Designing a nanobody against the Sm-like protein LSM6A

How can a binder cover an oily surface while also satisfying the polar backbone beside it? That is the problem posed by this site on LSM6A from seed plants, where a helix bearing nonpolar side chains lies next to a strand edge. Structures and shifts in binding alike are a computer model's predictions here, not experimental observations.

Target sequence: MSGVEEKVSGTTKTPADFLKSIRGRPVVVKLNSGVDYRGTLTCLDGYMNIAMEQTEEYVNGQLKNKYGDAFIRGNNVLYISTVNMTVADGA

Starting nanobody: QVQLVESGGGLVQAGDSLRLSCAASGLTVSSYYMGWFRQAPGREREFVASISRSGTIMYGTDSVKGRFAISRDNAKNTMYLQMNSLKPEDTAVYYCAAGRKFNGIPVLAYWGQGTQVTVSS

Computed backbone of the complex, before any changes:
Amino acid sequence: MSGVEEKVSGTTKTPADFLKSIRGRPVVVKLNSGVDYRGTLTCLDGYMNIAMEQTEEYVNGQLKNKYGDAFIRGNNVLYISTVNMTVADGA
Amino acid sequence: QVQLVESGGGLVQAGDSLRLSCAASGLTVSSYYMGWFRQAPGREREFVASISRSGTIMYGTDSVKGRFAISRDNAKNTMYLQMNSLKPEDTAVYYCAAGRKFNGIPVLAYWGQGTQVTVSS
């Protein structure tokens, strides 16, 4: 394990640092309609332009579509979460 | 680093009340968008309530509106969820979350480990 890094305890995350900290992480994009997009976040800016890869569309916990790479505008987004919302397939 | 620690969960009977606490360190609760979520077994995590930096409060469903009340105590750096008239369908692990809003949309990057609430009939 290379180096122990004490990250930014004296420097609170700026808005840009906050966005960088979640890039590359699994995310859920919850729409106002109740639809979820789940995938790996590749790009997110301050205007809520969202790019994702390995993107899947879920409705009521059921997989409805797979898109691969996807671009989502924030207009209908209720929230984005970095939580691992692992829902077992079928169970 | 940021830590959110929930407490106050437990086993209660229908009709009882509980107050959940989310103690924060590494961030100031009044400077972040803060929220409560819950997850029952076999279900997706569900939005319960949130409070913005300015104090604007939102609730996830009509069934919790009027029974649950979110608040914060800036001096204690703690967010609360007062849950009244509890029902068995409120049984879940309750999580607090923190994030920032961009273009009016919350991006939730910090999560607690959860506190179990079980409501028996």

Numbering runs sequentially along each chain, not by an antibody scheme. At the start, the binder's third variable loop, CDR3, lies across the target helix around Phe18 and pairs with the target backbone at Ile80 and Thr82. Each variant is built on the running best and compared with it. Changed residues always belong to the binder, and the partners they touch to the target.

1. Problem: Binder Arg100 rests on target Phe18, while Leu108 touches Ser81 and hydrogen-bonds through its backbone to Ile80 and Thr82. What does R100E+L108E do? Solution: Predicted binding is greatly reduced, and no reliable pose emerges. Two carboxylates are probably costly to strip of water beside an aromatic ring and a paired strand.

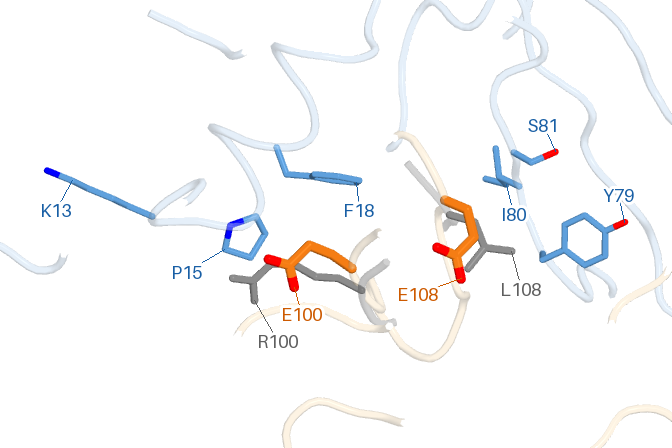
R100E+L108E near target Phe18 and Ser81, with old side chains gray, new ones orange and target residues blue. Each close-up shows one of several predicted models, with close polar atoms joined by dashes; the discussion ignores those that don't recur across predictions.

2. Problem: Binder Gly99 grazes target Phe18, Ala109 rests on it, Phe102 covers Pro15, Phe18, Leu19 and Met48, and Val107 meets Phe18, Leu44, Met48 and Ile80. What follows from G99L+F102Y+V107P+A109D? Solution: Predicted binding is sharply reduced, leaving the binder's placement uncertain. Proline may distort the strand pairing, and aspartate would bring charge against target Phe18.

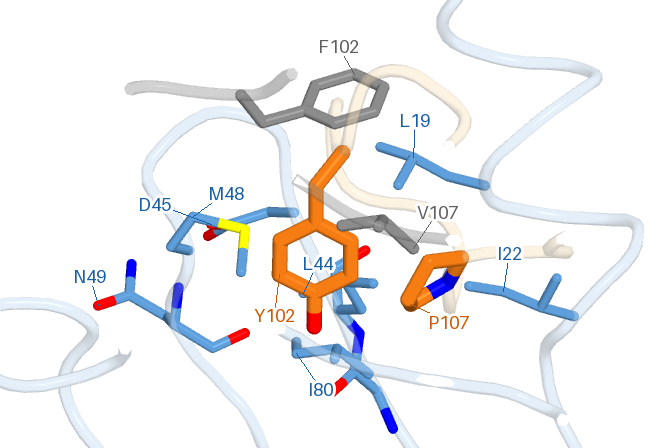
F102Y+V107P overlaid on the earlier pose, near target Leu19, Met48 and Ile80.

3. Problem: Binder Phe102 covers the helix, Asn103 brushes target Gly46 to Met48, Ile105 contacts Met48, Gly74, Val77 and Tyr79, and Pro106 touches Tyr79 while pairing with Ile80. How does F102M+N103G+I105P+P106I fare? Solution: Predicted binding is much reduced. No dependable complex results, perhaps because moving the proline and adding a flexible glycine reshapes the loop.

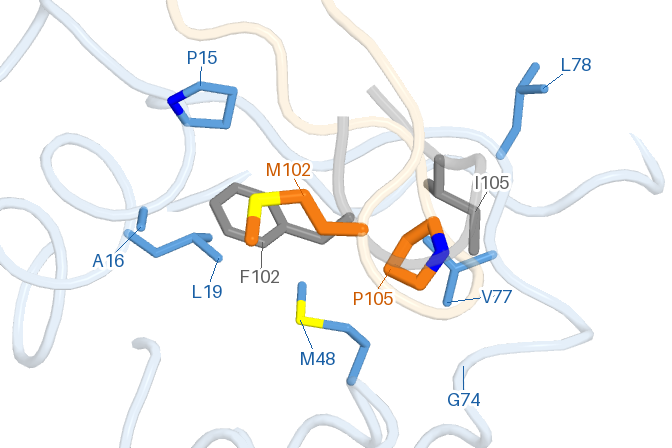
F102M+I105P among target Pro15, Leu19, Met48 and Val77.

4. Problem: Binder Phe102 and Ala109 both lean on target Phe18. What happens with F102R+A109N? Solution: The pair leaves predicted binding greatly reduced, without a settled pose. Charged and polar groups likely make poor partners for this nonpolar helix face.

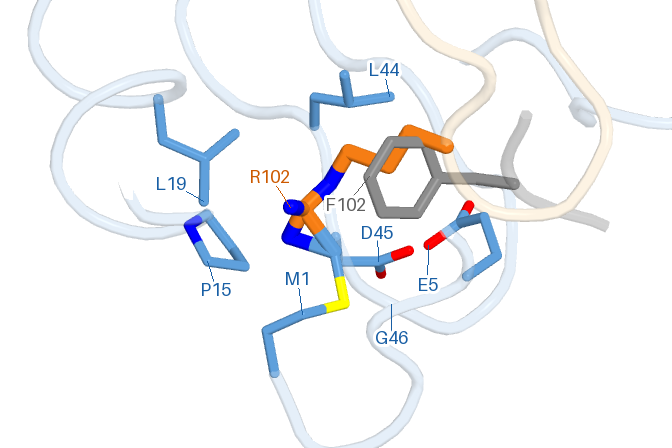
F102R beside target Pro15, Leu19 and Leu44.

5. Problem: Binder Arg100, Phe102 and Tyr110 surround target Phe18, and Pro106 sits against Tyr79. What comes of R100F+F102W+P106D+Y110P? Solution: Predicted binding is strongly reduced, and the model cannot place the binder reliably. Removing one proline and introducing another may alter the loop's shape, though the bulky new rings could also contribute.

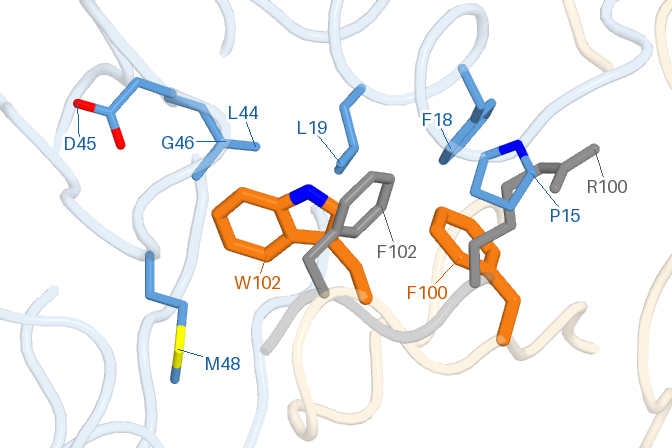
R100F+F102W near target Pro15, Phe18 and Leu19.

6. Problem: Binder Arg100 touches target Phe18, and Leu108 lies along the strand at Ser81. What is the effect of R100L+L108F? Solution: Predicted binding is improved, and both changes enter the running best. Leu100 reaches target Pro15 as well as Phe18, while Phe108 meets Tyr79 and keeps the backbone pairing. The added nonpolar contact plausibly outweighs the loop's lost packing against target Met48, but neither change can be credited alone.

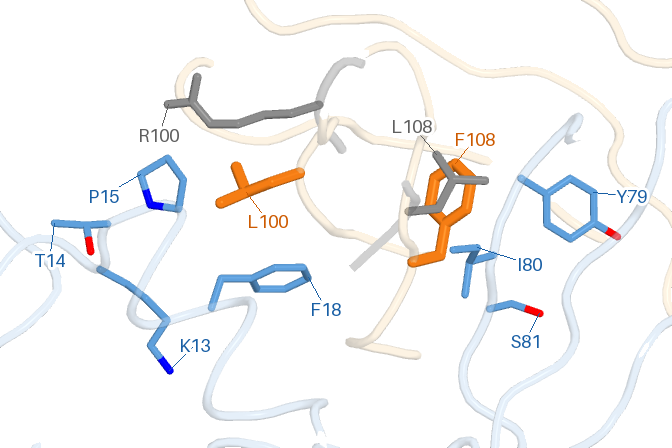
R100L+L108F with target Pro15, Phe18 and Tyr79.

7. Problem: Binder Val107 nestles against target Phe18 and Ile80, and Phe108 against Tyr79. What does V107D+F108Y bring? Solution: Predicted binding is severely reduced, with no trustworthy pose. Burying aspartate between two hydrophobic residues seems a likelier cause than the extra hydroxyl.

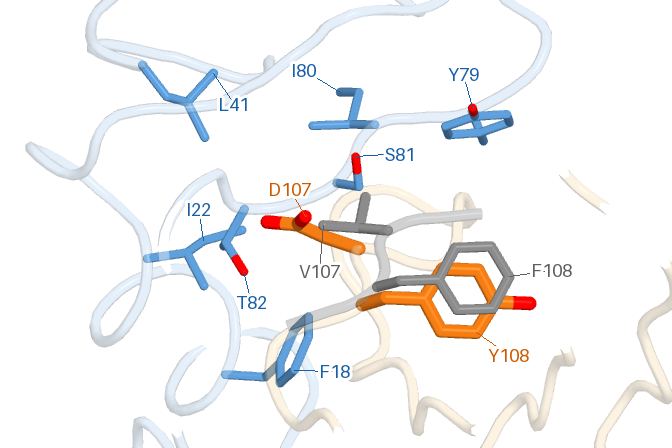
V107D+F108Y overlaid on the earlier pose, by target Phe18, Tyr79 and Ile80.

8. Problem: Binder Leu100, Phe102, Val107 and Tyr110 all contact target Phe18. How does L100Y+F102M+V107T+Y110H compare? Solution: Here predicted binding is reduced. Tyr100 adds target Thr14, and Met102 and Thr107 retain their predecessors' partners, but His110 only skims Phe18 and Pro106 loses Tyr79. A looser, more polar covering of the helix may be responsible.

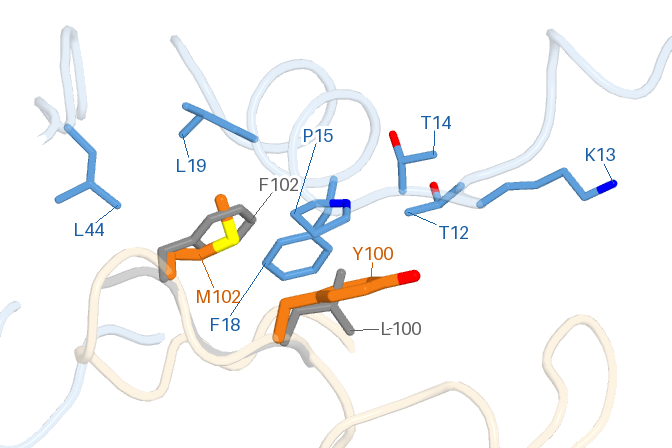
L100Y+F102M beside target Thr14, Pro15, Phe18 and Leu19.

9. Problem: Binder Tyr32 in CDR1 grazes target Lys13, Thr56 in CDR2 has no lasting partner, Leu100 covers Pro15 and Phe18, and Asn103 touches Gly46 and hydrogen-bonds to the Asp45 backbone. What about Y32R+T56K+L100Y+N103S? Solution: With predicted binding improved, all four changes are carried forward. Arg32 forms a salt bridge with target Glu6, which also hydrogen-bonds to binder Thr28 and Ser31. Tyr100 adds target Thr14, Ser103 keeps the backbone bond and adds Met48, and Lys56 remains unengaged. The gain may be shared among these contacts.

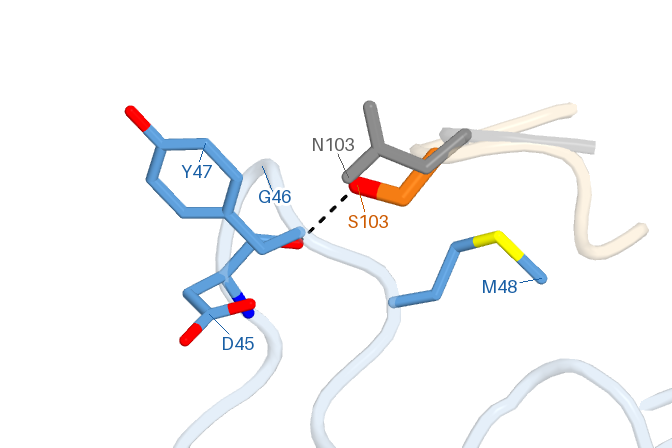
N103S next to target Asp45, Gly46 and Met48.

10. Problem: Binder Tyr33 has no stable contact, Phe102 meets target Pro15, Leu19 and Leu44, Pro106 touches Tyr79, and Ala109 touches Phe18. What does Y33F+F102R+P106V+A109S do? Solution: Predicted binding is greatly reduced. Arg102 loses target Leu44, Val106 keeps its backbone bond but loses Tyr79, and the hydrogen bonds from Thr28 and Ser31 to Glu6 disappear. Charge on an oily patch and poorer strand packing are plausible causes.

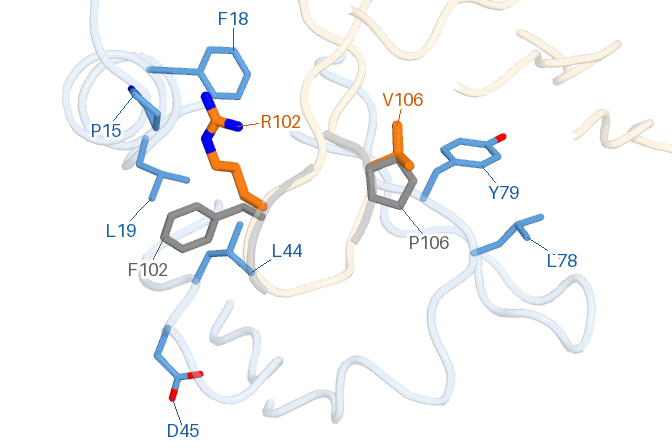
F102R+P106V near target Leu19, Leu44 and Tyr79.

11. Problem: Binder Arg32 pairs with target Glu6, Tyr100 covers Thr14, Pro15 and Phe18, Ser103 bonds to the Asp45 backbone, and Phe108 touches Tyr79 and Ser81. What if R32Y+Y100R+S103N+F108L restores their starting identities? Solution: Predicted binding is reduced. The pose shifts, the target Glu6 contacts vanish, and Asn103 makes only glancing contact. Arg100 bonds to the target Lys13 backbone but gives up Thr14 and Pro15, while Leu108 loses Tyr79, suggesting that the broader coverage matters.

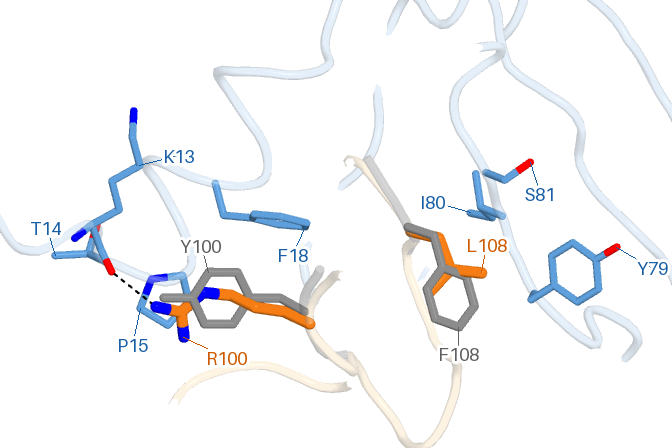
Y100R+F108L with target Lys13, Phe18 and Tyr79.

12. Problem: Binder Ser31 and Arg32 engage target Glu6, Ser103 bonds to the Asp45 backbone, and Ile105 contacts Ile50, Gly74, Val77, Tyr79 and Ile80. How does S31L+R32K+S103H+I105L fare? Solution: The result is reduced predicted binding. Target Glu6 is released, His103 lacks the backbone bond, and Leu105 retains only Val77 and Ile80. Similar charge or greasiness apparently does not guarantee a similar fit.

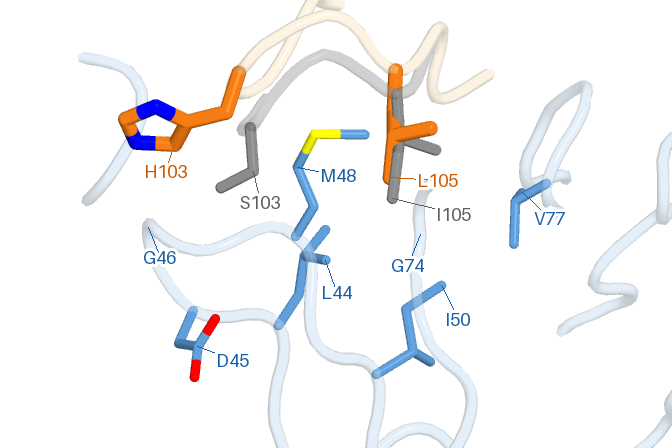
S103H+I105L near target Asp45, Gly46 and Val77.

13. Problem: Binder Tyr100 and Ala109 touch target Phe18, Phe102 meets Pro15, Leu19 and Leu44, and Phe108 lies on Tyr79 and Ser81. What follows from Y100F+F102W+F108L+A109G? Solution: Predicted binding is reduced. In a shifted pose, Trp102 adds target Ala16, but Leu108 loses Ser81 and Gly109 scarcely reaches Phe18. The larger ring may not compensate for thinner packing elsewhere.

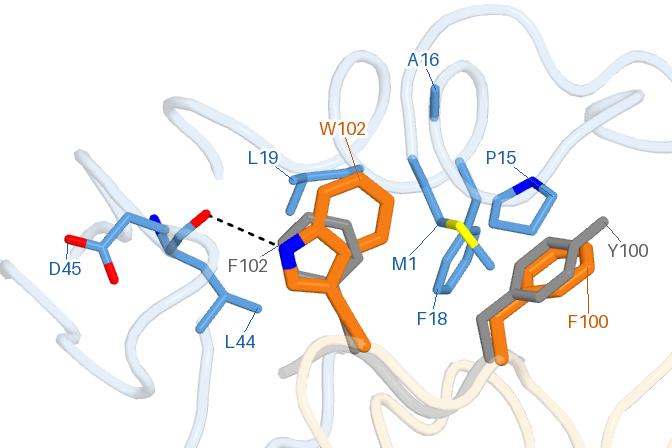
Y100F+F102W beside target Pro15, Ala16 and Phe18.

14. Problem: Binder Tyr33 lacks a steady partner, while Ile105 lies among target Ile50, Gly74, Val77, Tyr79 and Ile80. What does Y33T+I105V do? Solution: Predicted binding is improved, making this the running best. Val105 touches target Met48, Val77 and Tyr79, Phe102 trades Leu44 for Met48, and Val107 gains Leu44, although the hydrogen bonds to Glu6 go. The smaller valine may let the loop settle differently, and Thr33, still without a partner, could act indirectly.

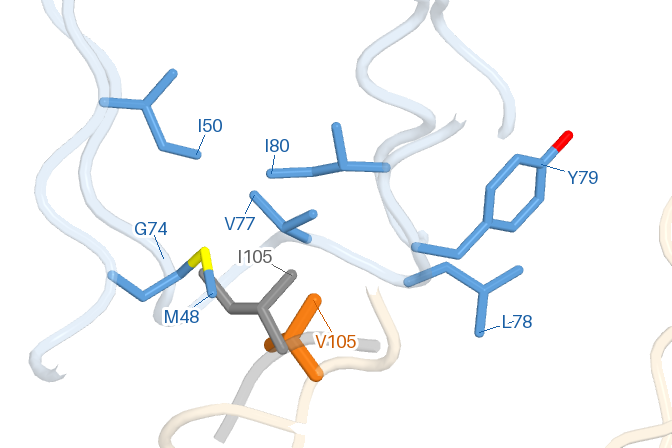
I105V among target Met48, Val77 and Tyr79.

15. Problem: Binder Tyr100 now bonds to the target Lys13 backbone and covers Thr14, Pro15 and Phe18, while Phe108 pairs with the strand and touches Ser81. What comes of Y100I+F108G? Solution: Predicted binding is drastically reduced, and no convincing pose remains. Isoleucine lacks tyrosine's reach and hydroxyl, and glycine probably loosens the paired strand.

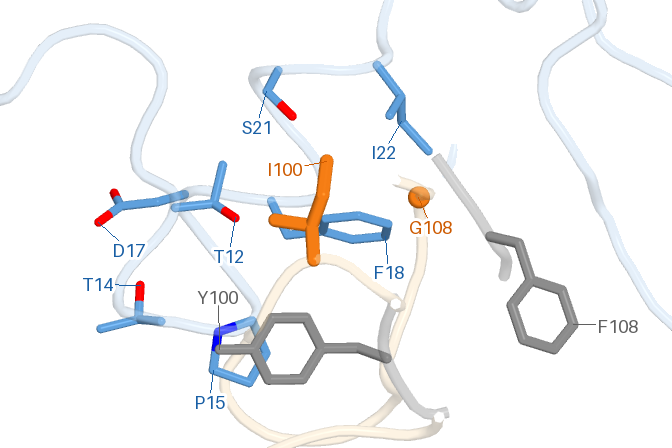
Y100I+F108G overlaid on the earlier pose, with target Thr14, Pro15 and Phe18.

16. Problem: Binder Phe102 contacts target Pro15, Phe18, Leu19, Gly46 and Met48, and Tyr110 leans on Phe18. How does F102Y+Y110N compare? Solution: Predicted binding is essentially unchanged, so the running best stands. Tyr102 keeps most of the packing and hydrogen-bonds to the target Pro15 backbone, whereas Asn110 hardly reaches Phe18 and Val107 loses Leu44. Gains and losses may cancel, or each may be small.

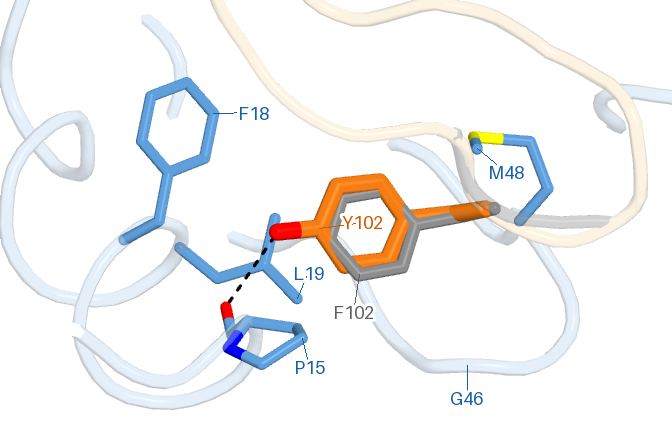
F102Y against target Pro15, Phe18, Leu19 and Met48.

17. Problem: Binder Tyr100 spans target Lys13 to Pro15 and Phe18, and Pro106 rests on Tyr79. What is the effect of Y100L+P106V? Solution: Predicted binding is much reduced. The binder shifts, Leu100 holds only target Phe18, and both Val105 and Val106 lack contact with Tyr79. Since leucine at 100 served in an earlier running best, suspicion leans toward the loss of proline's rigid ring, though both changes may matter.

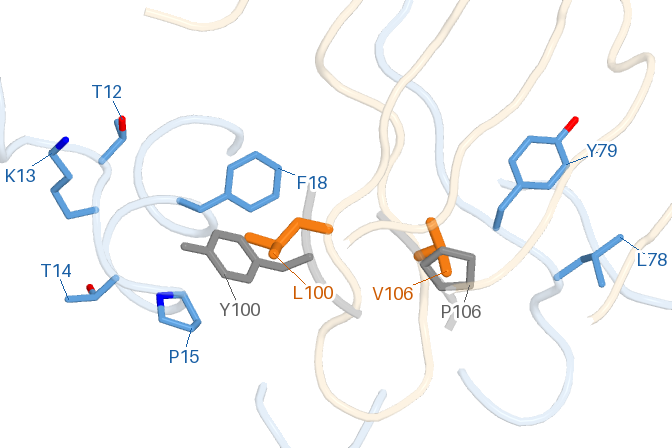
Y100L+P106V near target Pro15, Phe18 and Tyr79.

18. Problem: Binder Arg32 now just brushes target Thr12 and Lys13, Phe102 covers the helix, Val105 meets Met48, Val77 and Tyr79, and Phe108 touches Ser81. What happens with R32E+F102S+V105S+F108S? Solution: These changes leave predicted binding greatly reduced and the pose undetermined. Three small, polar serines presumably remove too much hydrophobic surface.

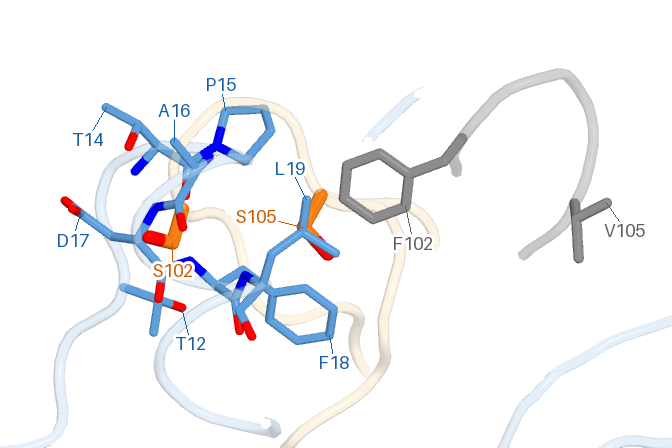
F102S+V105S overlaid on the earlier pose, with target Pro15, Phe18 and Leu19.

19. Problem: Binder Ser103 hydrogen-bonds to the target Gly46 backbone, and Pro106 touches Tyr79 while pairing with Ile80. What does S103W+P106I bring? Solution: Predicted binding is sharply reduced. Trp103 spreads over target Leu19 and Leu44 to Gly46 without the hydrogen bond, Ile106 loses Tyr79, and Phe102 and Val105 leave Met48. The added bulk seems to disturb the loop's existing fit.

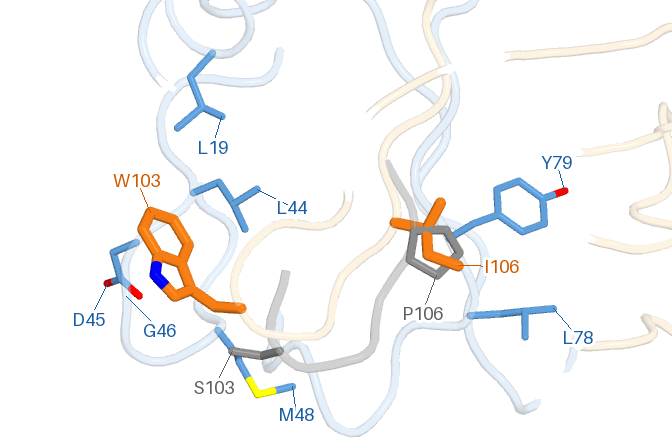
S103W+P106I beside target Leu44, Gly46 and Tyr79.

The overall best is variant 14, carrying Y32R+Y33T+T56K+R100Y+N103S+I105V+L108F. Its modelled interface is confident, and its predicted binding is greatly improved over the start.

Final sequence: QVQLVESGGGLVQAGDSLRLSCAASGLTVSSRTMGWFRQAPGREREFVASISRSGKIMYGTDSVKGRFAISRDNAKNTMYLQMNSLKPEDTAVYYCAAGYKFSGVPVFAYWGQGTQVTVSS

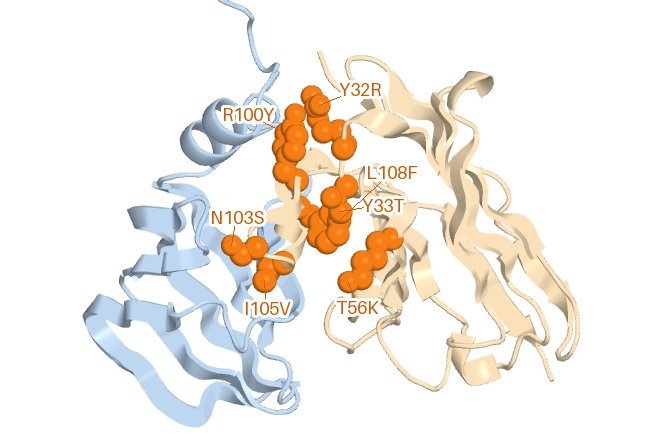
The final complex, with the target pale blue, the binder pale orange and side chains that differ from the start as orange spheres.

The predictions favor a CDR3 that covers target Pro15, Phe18 and Leu19 with nonpolar side chains while binder positions 106 and 108 pair with the target backbone at Ile80 and Thr82. On the helix side, they favor tyrosine at binder position 100, phenylalanine or perhaps tyrosine at 102, valine at 107 and alanine at 109. Along the strand, they favor a compact valine at 105, proline at 106 and a large hydrophobe such as phenylalanine at 108. A small hydrogen-bonding residue at 103 suits the target loop around Gly46. The binder's framework completes the interface, with Phe37 and Phe47 on target Tyr79, and Arg45, Tyr95 and Trp111 on target Met85.

The predictions argue against acidic residues in the contacting stretch of CDR3, arginine at 102, glycine or serine in place of the packing side chains, and bulky rings at 103. Every variant that replaces binder Pro106 has greatly reduced predicted binding. Because the changes always come in groups, each of these preferences is an inference from combinations.